Substitutions in a minibinder against an Acetobacter orientalis HNH protein

The target was the HNH endonuclease signature motif containing protein from Acetobacter orientalis, possibly just one domain of it.

Target sequence: MSYDHEWRKFSLEYRELNPFCVFCLDEGIYNGKHIHVDHITPLEVDPSKKYDLTNLRSVCRSHHGQLTRNFLNTGKNELMEKDLKKI

Starting binder: MSEMEKLYEKWKNKPIDEEVFEIMFDNWERIYERGKKEKETLLGREFNSAEEFVAFLDRQLELALKGEGMFHLKFKKQ

All structures and effects on binding described here were predicted by computer, not measured.

1. The first candidate, L43->D/F53->Y, was predicted to bind far more weakly than the starting binder, which remained the parent sequence. Binder loop residue L43 had rested against target F10, E13, Y14, L17 and L53, while binder F53 only grazed target L17. The candidate could not be placed reliably on the target. A carboxylate would plausibly suit this mostly hydrophobic patch poorly, especially beside E13, but the tyrosine may also have contributed.

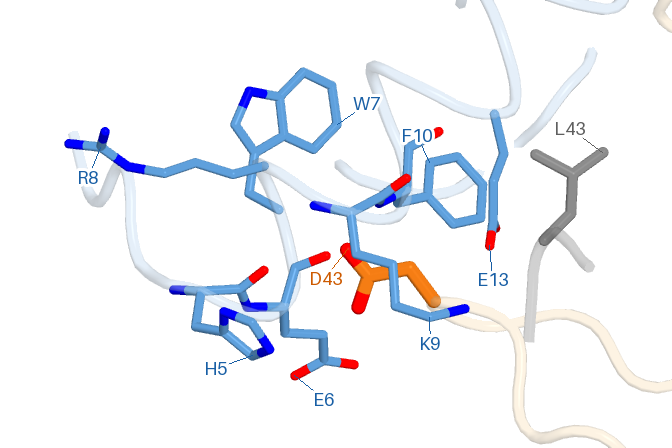
L43->D laid onto the earlier pose near target K9, F10 and E13, with the old side chain gray, the new one orange and target residues blue. Only one of the repeated predictions is pictured each time, with dashes for its possible hydrogen bonds; the text goes by what most predictions agree on, which may be fewer bonds.

2. With G35->A/E40->S, predicted affinity rose, and this became the parent sequence. Binder position 35, in helix 2, made no steady target contact before or after. In the following loop, S40 brushed target K9 where the glutamate had made no lasting contact, and binder I31 gained contact with target E13. Alanine favors a helix more than glycine does, and serine removed a charge, so either could have helped.

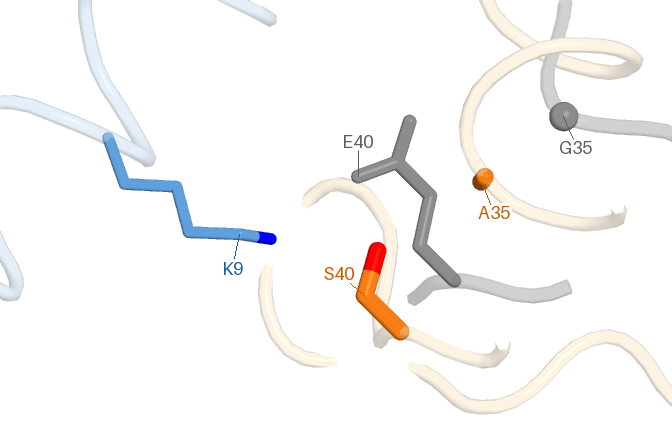
E40->S and G35->A, shown with target K9.

3. D17->R/L43->G/F56->E brought a large predicted loss and was dropped. Binder R17 kept the aspartate's hydrogen bond to target Y30 but not its packing there. G43 only skimmed target F10, E13 and L53, without the leucine's backbone hydrogen bond to E13, and binder E56 lost the phenylalanine's contact with target L53. Stripping two hydrophobic side chains from the same patch was a likely cause, though none of the substitutions was tested alone.

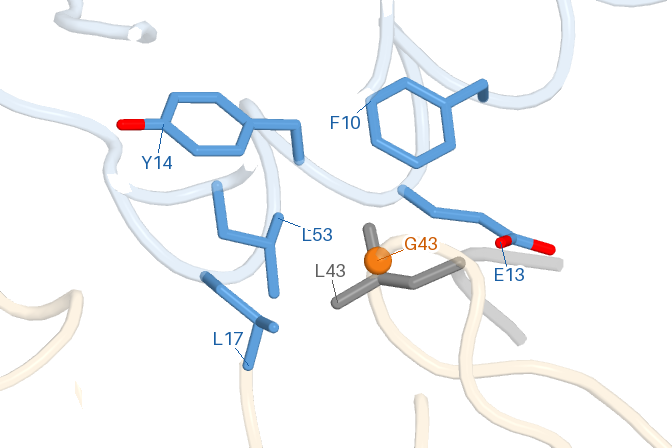
L43->G, shown with target F10, E13, Y14, L17 and L53.

4. Computed binding went up with W28->A, which was carried forward. The tryptophan, in binder helix 2, had leaned on target L17 and hydrogen-bonded to its backbone, whereas alanine scarcely reached it. Nearby, binder M24 moved from target P19 to L17, binder I23 picked up P19, and binder N27 gained a hydrogen bond to target E16. Binder R34 lost its salt bridge to E16, and binder I31 its contact with target E13. Removing the bulky ring may have let the helix settle more favorably.

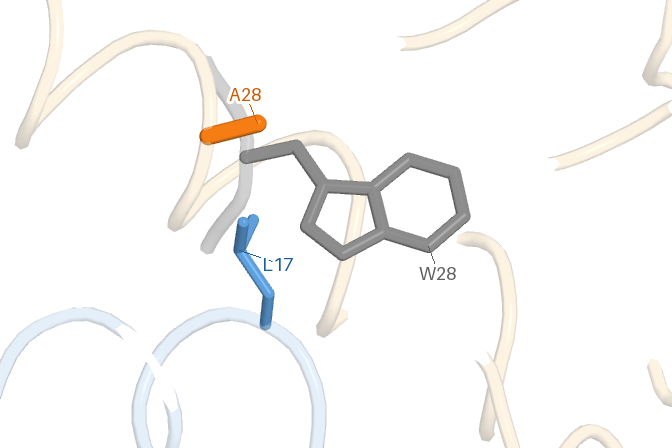
W28->A, shown with target L17.

5. S40->E, which restored the original loop residue, was predicted to be strongly deleterious, so serine stayed. The light contact with target K9 disappeared and the binder shifted, separating binder I23 from target P19 and binder L43 from target Y14. This isolated a preference for serine over glutamate, at least in this parent sequence. So faint a contact hardly explained the size of the effect, and the serine may instead have influenced the loop's shape.

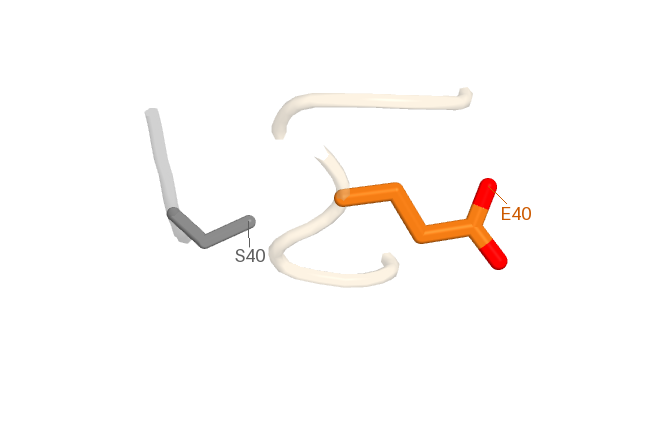
S40->E, with the old binder laid onto the new pose and no target residue close enough to draw.

6. Predicted affinity fell sharply with R30->Y, and the parent sequence was kept. Binder R30, in helix 2, had formed a salt bridge with target E16, and the tyrosine candidate had no dependable binding pose. A neutral ring cannot replace that charge pairing, which may have mattered more once binder R34 no longer supplied one.

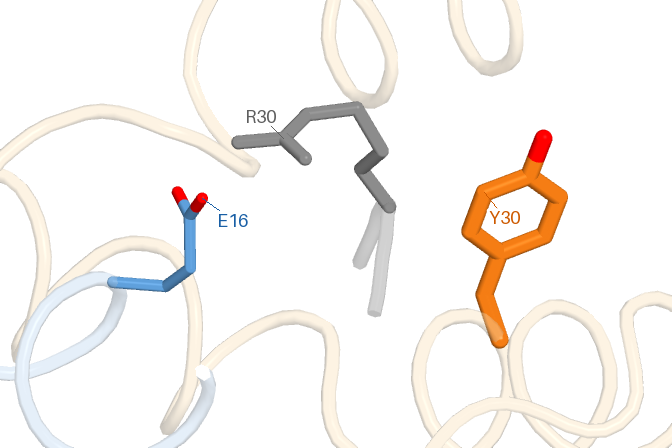
R30->Y laid onto the earlier pose, shown with target E16.

7. The R45->E candidate was predicted to bind much more weakly and was set aside. Binder loop residue R45 had made only a glancing contact with target L53, yet the reversal of charge left the binder's placement uncertain. That contact did not account for the result. The arginine may have supported the loop, or an added negative charge may have been unfavorable near the target's acidic residues.

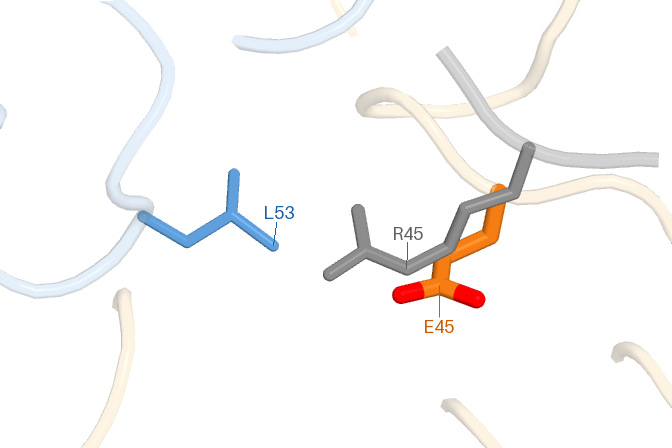
R45->E laid onto the earlier pose, shown with target L53.

8. For R30->E/L57->E, computed binding went down steeply, leaving the parent sequence unchanged. Binder R30 had paired with target E16, and binder L57, in helix 3, had lightly touched target L17. No trustworthy pose emerged. Glutamate at 30 would be expected to repel E16, consistent with the loss seen for tyrosine, but putting a charge in place of L57 could also have disturbed the binder's fold.

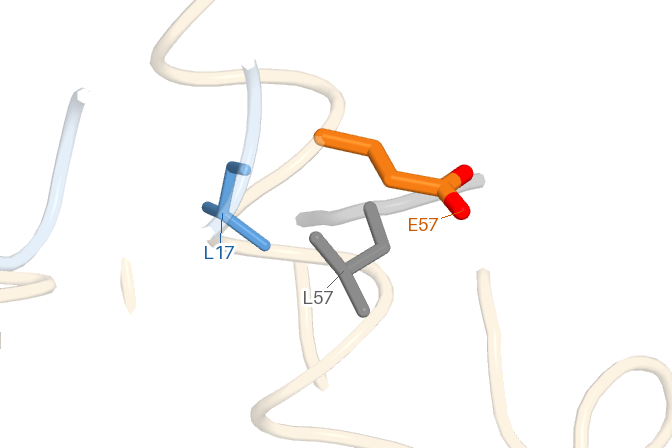
L57->E laid onto the earlier pose, shown with target L17.

9. L57->I/K74->H was predicted to be about neutral and was not adopted. Binder I57 grazed target L17 just as leucine had. In the binder's last loop, K74 had only brushed target L25 and G28, while H74 lay against L25 and hydrogen-bonded to target N18. The conservative hydrophobic swap and the histidine were tolerated together, but the new contacts brought no net predicted gain.

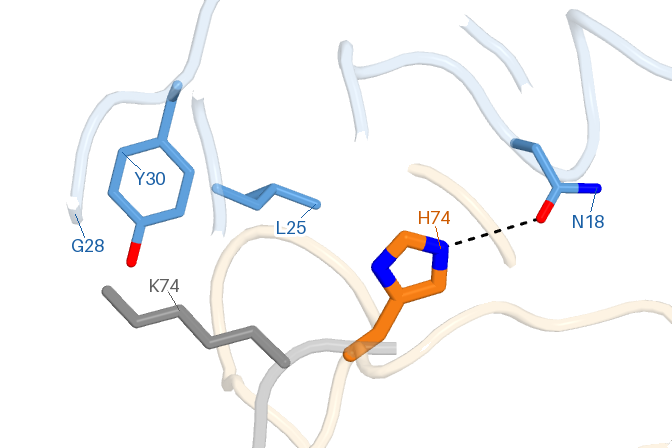
K74->H, shown with target N18, L25, G28 and Y30.

10. L42->M gave a predicted loss, so leucine was retained. Binder loop residue L42 had sat against target E13, whereas methionine made only slight contact with E13 and target K9. Binder N27 lost a hydrogen bond and binder R30 its salt bridge to target E16, although binder R34 regained its own bridge and binder I31 returned to E13. The slimmer, more flexible side chain may have seated the loop less firmly.

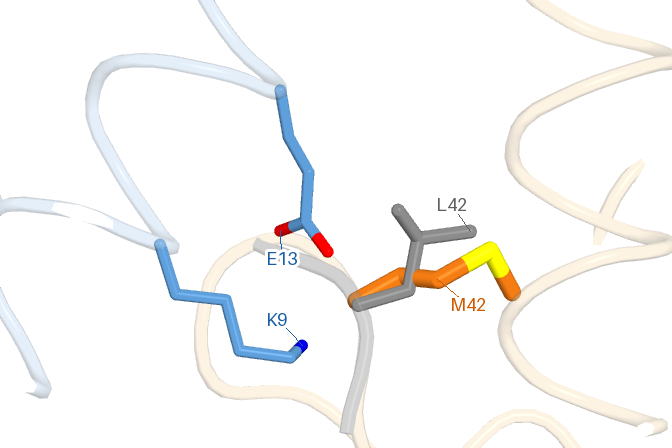
L42->M, shown with target K9 and E13.

11. The P15->N/F21->L/F75->P candidate was predicted to bind more tightly and became the parent sequence. None of these binder positions, 15 and 75 in loops and 21 in helix 2, had steady target contact before or after. However, binder K74 gained a salt bridge with target D26. The neighboring proline might have restrained the backbone and oriented that lysine, but the gain could not be assigned to any one substitution.

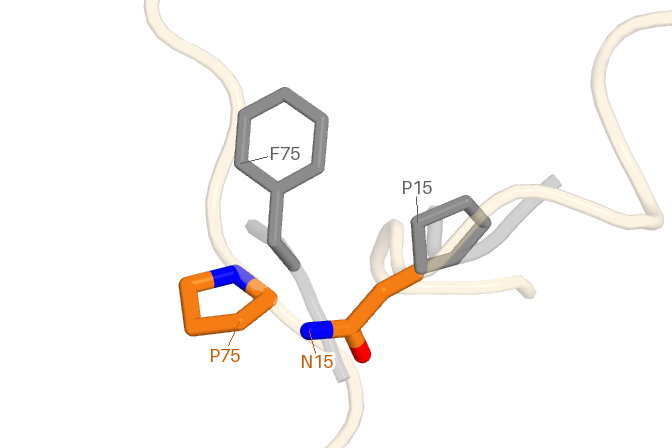
P15->N and F75->P, with no target residue close enough to draw.

12. Predicted affinity fell with G69->T, which was not kept. Both residues, in the binder's last loop, just skirted target L53 and T54. Binder L43 gained contact with target F10, while binder N27 lost its side-chain hydrogen bond to target E16. These small changes did not clearly explain the loss. Glycine may have allowed a backbone conformation that branched threonine adopts less easily.

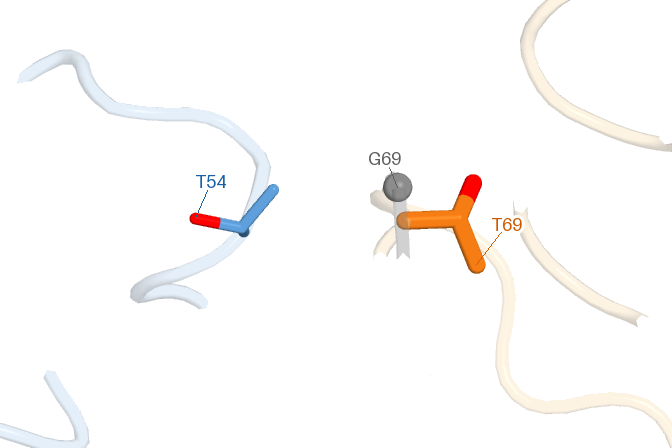
G69->T, shown with target T54.

13. D17->R/M70->F/F71->H was predicted to be highly deleterious and was discarded. Binder R17 left target Y30 for target L25. Binder F70 still contacted target Y14, L17 and L53 and added N18, but lacked the methionine's backbone hydrogen bond to Y14. Binder H71 traded target L17 for I40 and the backbone of T54, while binder H72 lost target V22 and its hydrogen bond to the target L56 backbone. The new contacts apparently did not compensate for rearranging this loop and losing Y30, though the separate effects were unresolved.

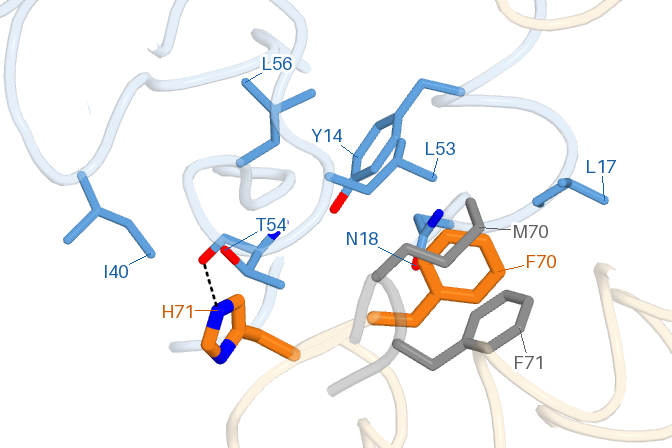
M70->F and F71->H, shown with target Y14, L17, N18, I40, L53, T54 and L56.

14. Computed binding dropped substantially for T41->P/R45->I/M70->A, and the parent sequence stood. Binder P41 touched target F10 and E13 but lost the backbone hydrogen bond to target K9, and binder I45 gave up the arginine's faint contact with target L53. Binder A70 merely grazed target L17, losing the methionine's contacts with target Y14 and L53. Shortening that side chain probably left a hydrophobic surface uncovered, although proline's rigidity or the missing arginine could also have mattered.

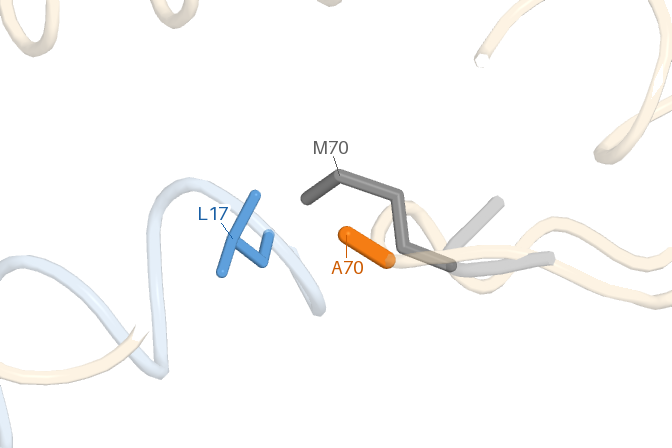
M70->A, with the old binder laid onto the new pose, shown with target L17.

15. T41->K left predicted affinity essentially unchanged, and threonine stayed. Binder K41 made the same backbone hydrogen bond to target K9. Because this loop position engaged the target through its main chain, the side chain seemed to have some freedom, even to carry a positive charge near a lysine.

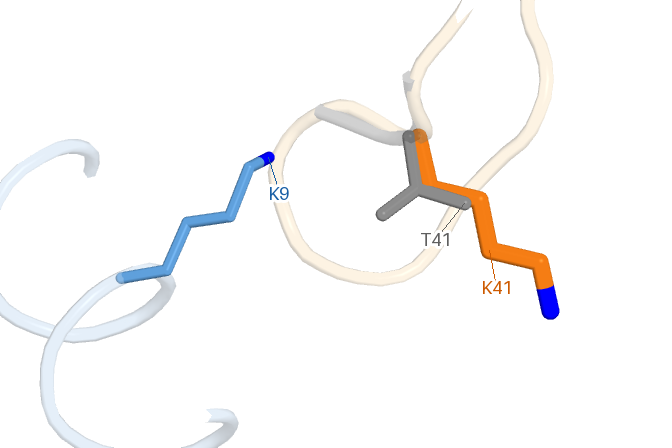
T41->K, shown with target K9.

16. L42->F made no appreciable difference to computed binding and was not taken forward. Binder F42 kept the leucine's contact with target E13 and also reached target L17. Binder L43 gained target F10 and L53, but binder M24 lost L17, and binder N27 loosened its hold on target E16. Gains around the loop appeared to offset losses along the helix. Unlike methionine, the ring stayed well seated against E13, which may be why it was tolerated.

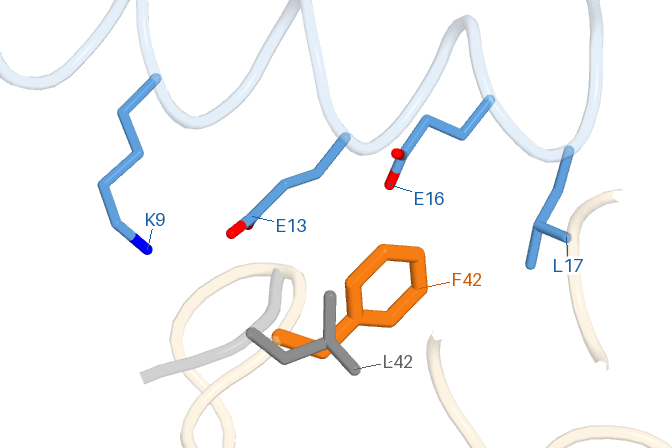
L42->F, shown with target K9, E13, E16 and L17.

The best design was candidate 11, carrying P15->N/F21->L/W28->A/G35->A/E40->S/F75->P. Its interface was modelled with confidence, and it was predicted to bind far more tightly than the starting binder.

Final binder: MSEMEKLYEKWKNKNIDEEVLEIMFDNAERIYERAKKEKSTLLGREFNSAEEFVAFLDRQLELALKGEGMFHLKPKKQ

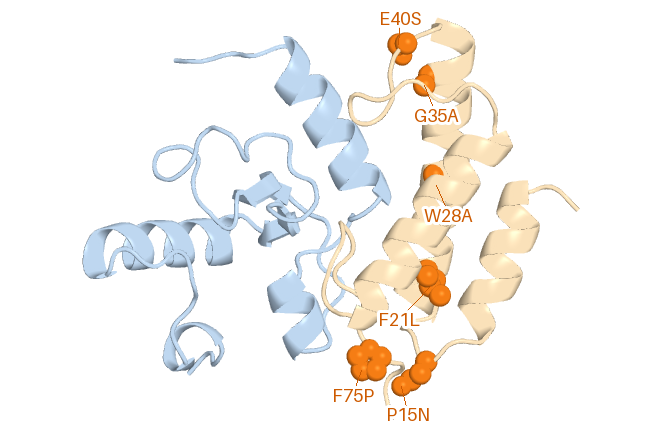
The whole final complex, with the target pale blue, the binder pale orange and the side chains that differ from the start as orange spheres.

For this target, the predictions favored hydrophobic cover over its Y14, L17 and L53, supplied by binder M24, I31, L43, F56, M70 and F71. Binder V20 and I23 extended that cover across target P19, F20 and Y30, with binder D17 hydrogen-bonding to Y30. The favored polar arrangement placed binder R30 and N27 against target E16, and binder H72 against the target L56 backbone. Backbone hydrogen bonds from binder positions 41, 43 and 70 held the loops to target K9, E13 and Y14. Binder K74 paired with target D26, although histidine had been tolerated there earlier.

Within the binder, the predictions preferred alanine to tryptophan at 28, serine to glutamate at 40, glycine to threonine at 69, and leucine or phenylalanine to methionine at 42. Position 41 accepted threonine or lysine. The clearest things to avoid were replacing R30 and putting glutamate at 40 or 45. Changes to D17, L43 and M70 also accompanied large predicted losses, but only in combination with other substitutions, so their individual importance remained an inference.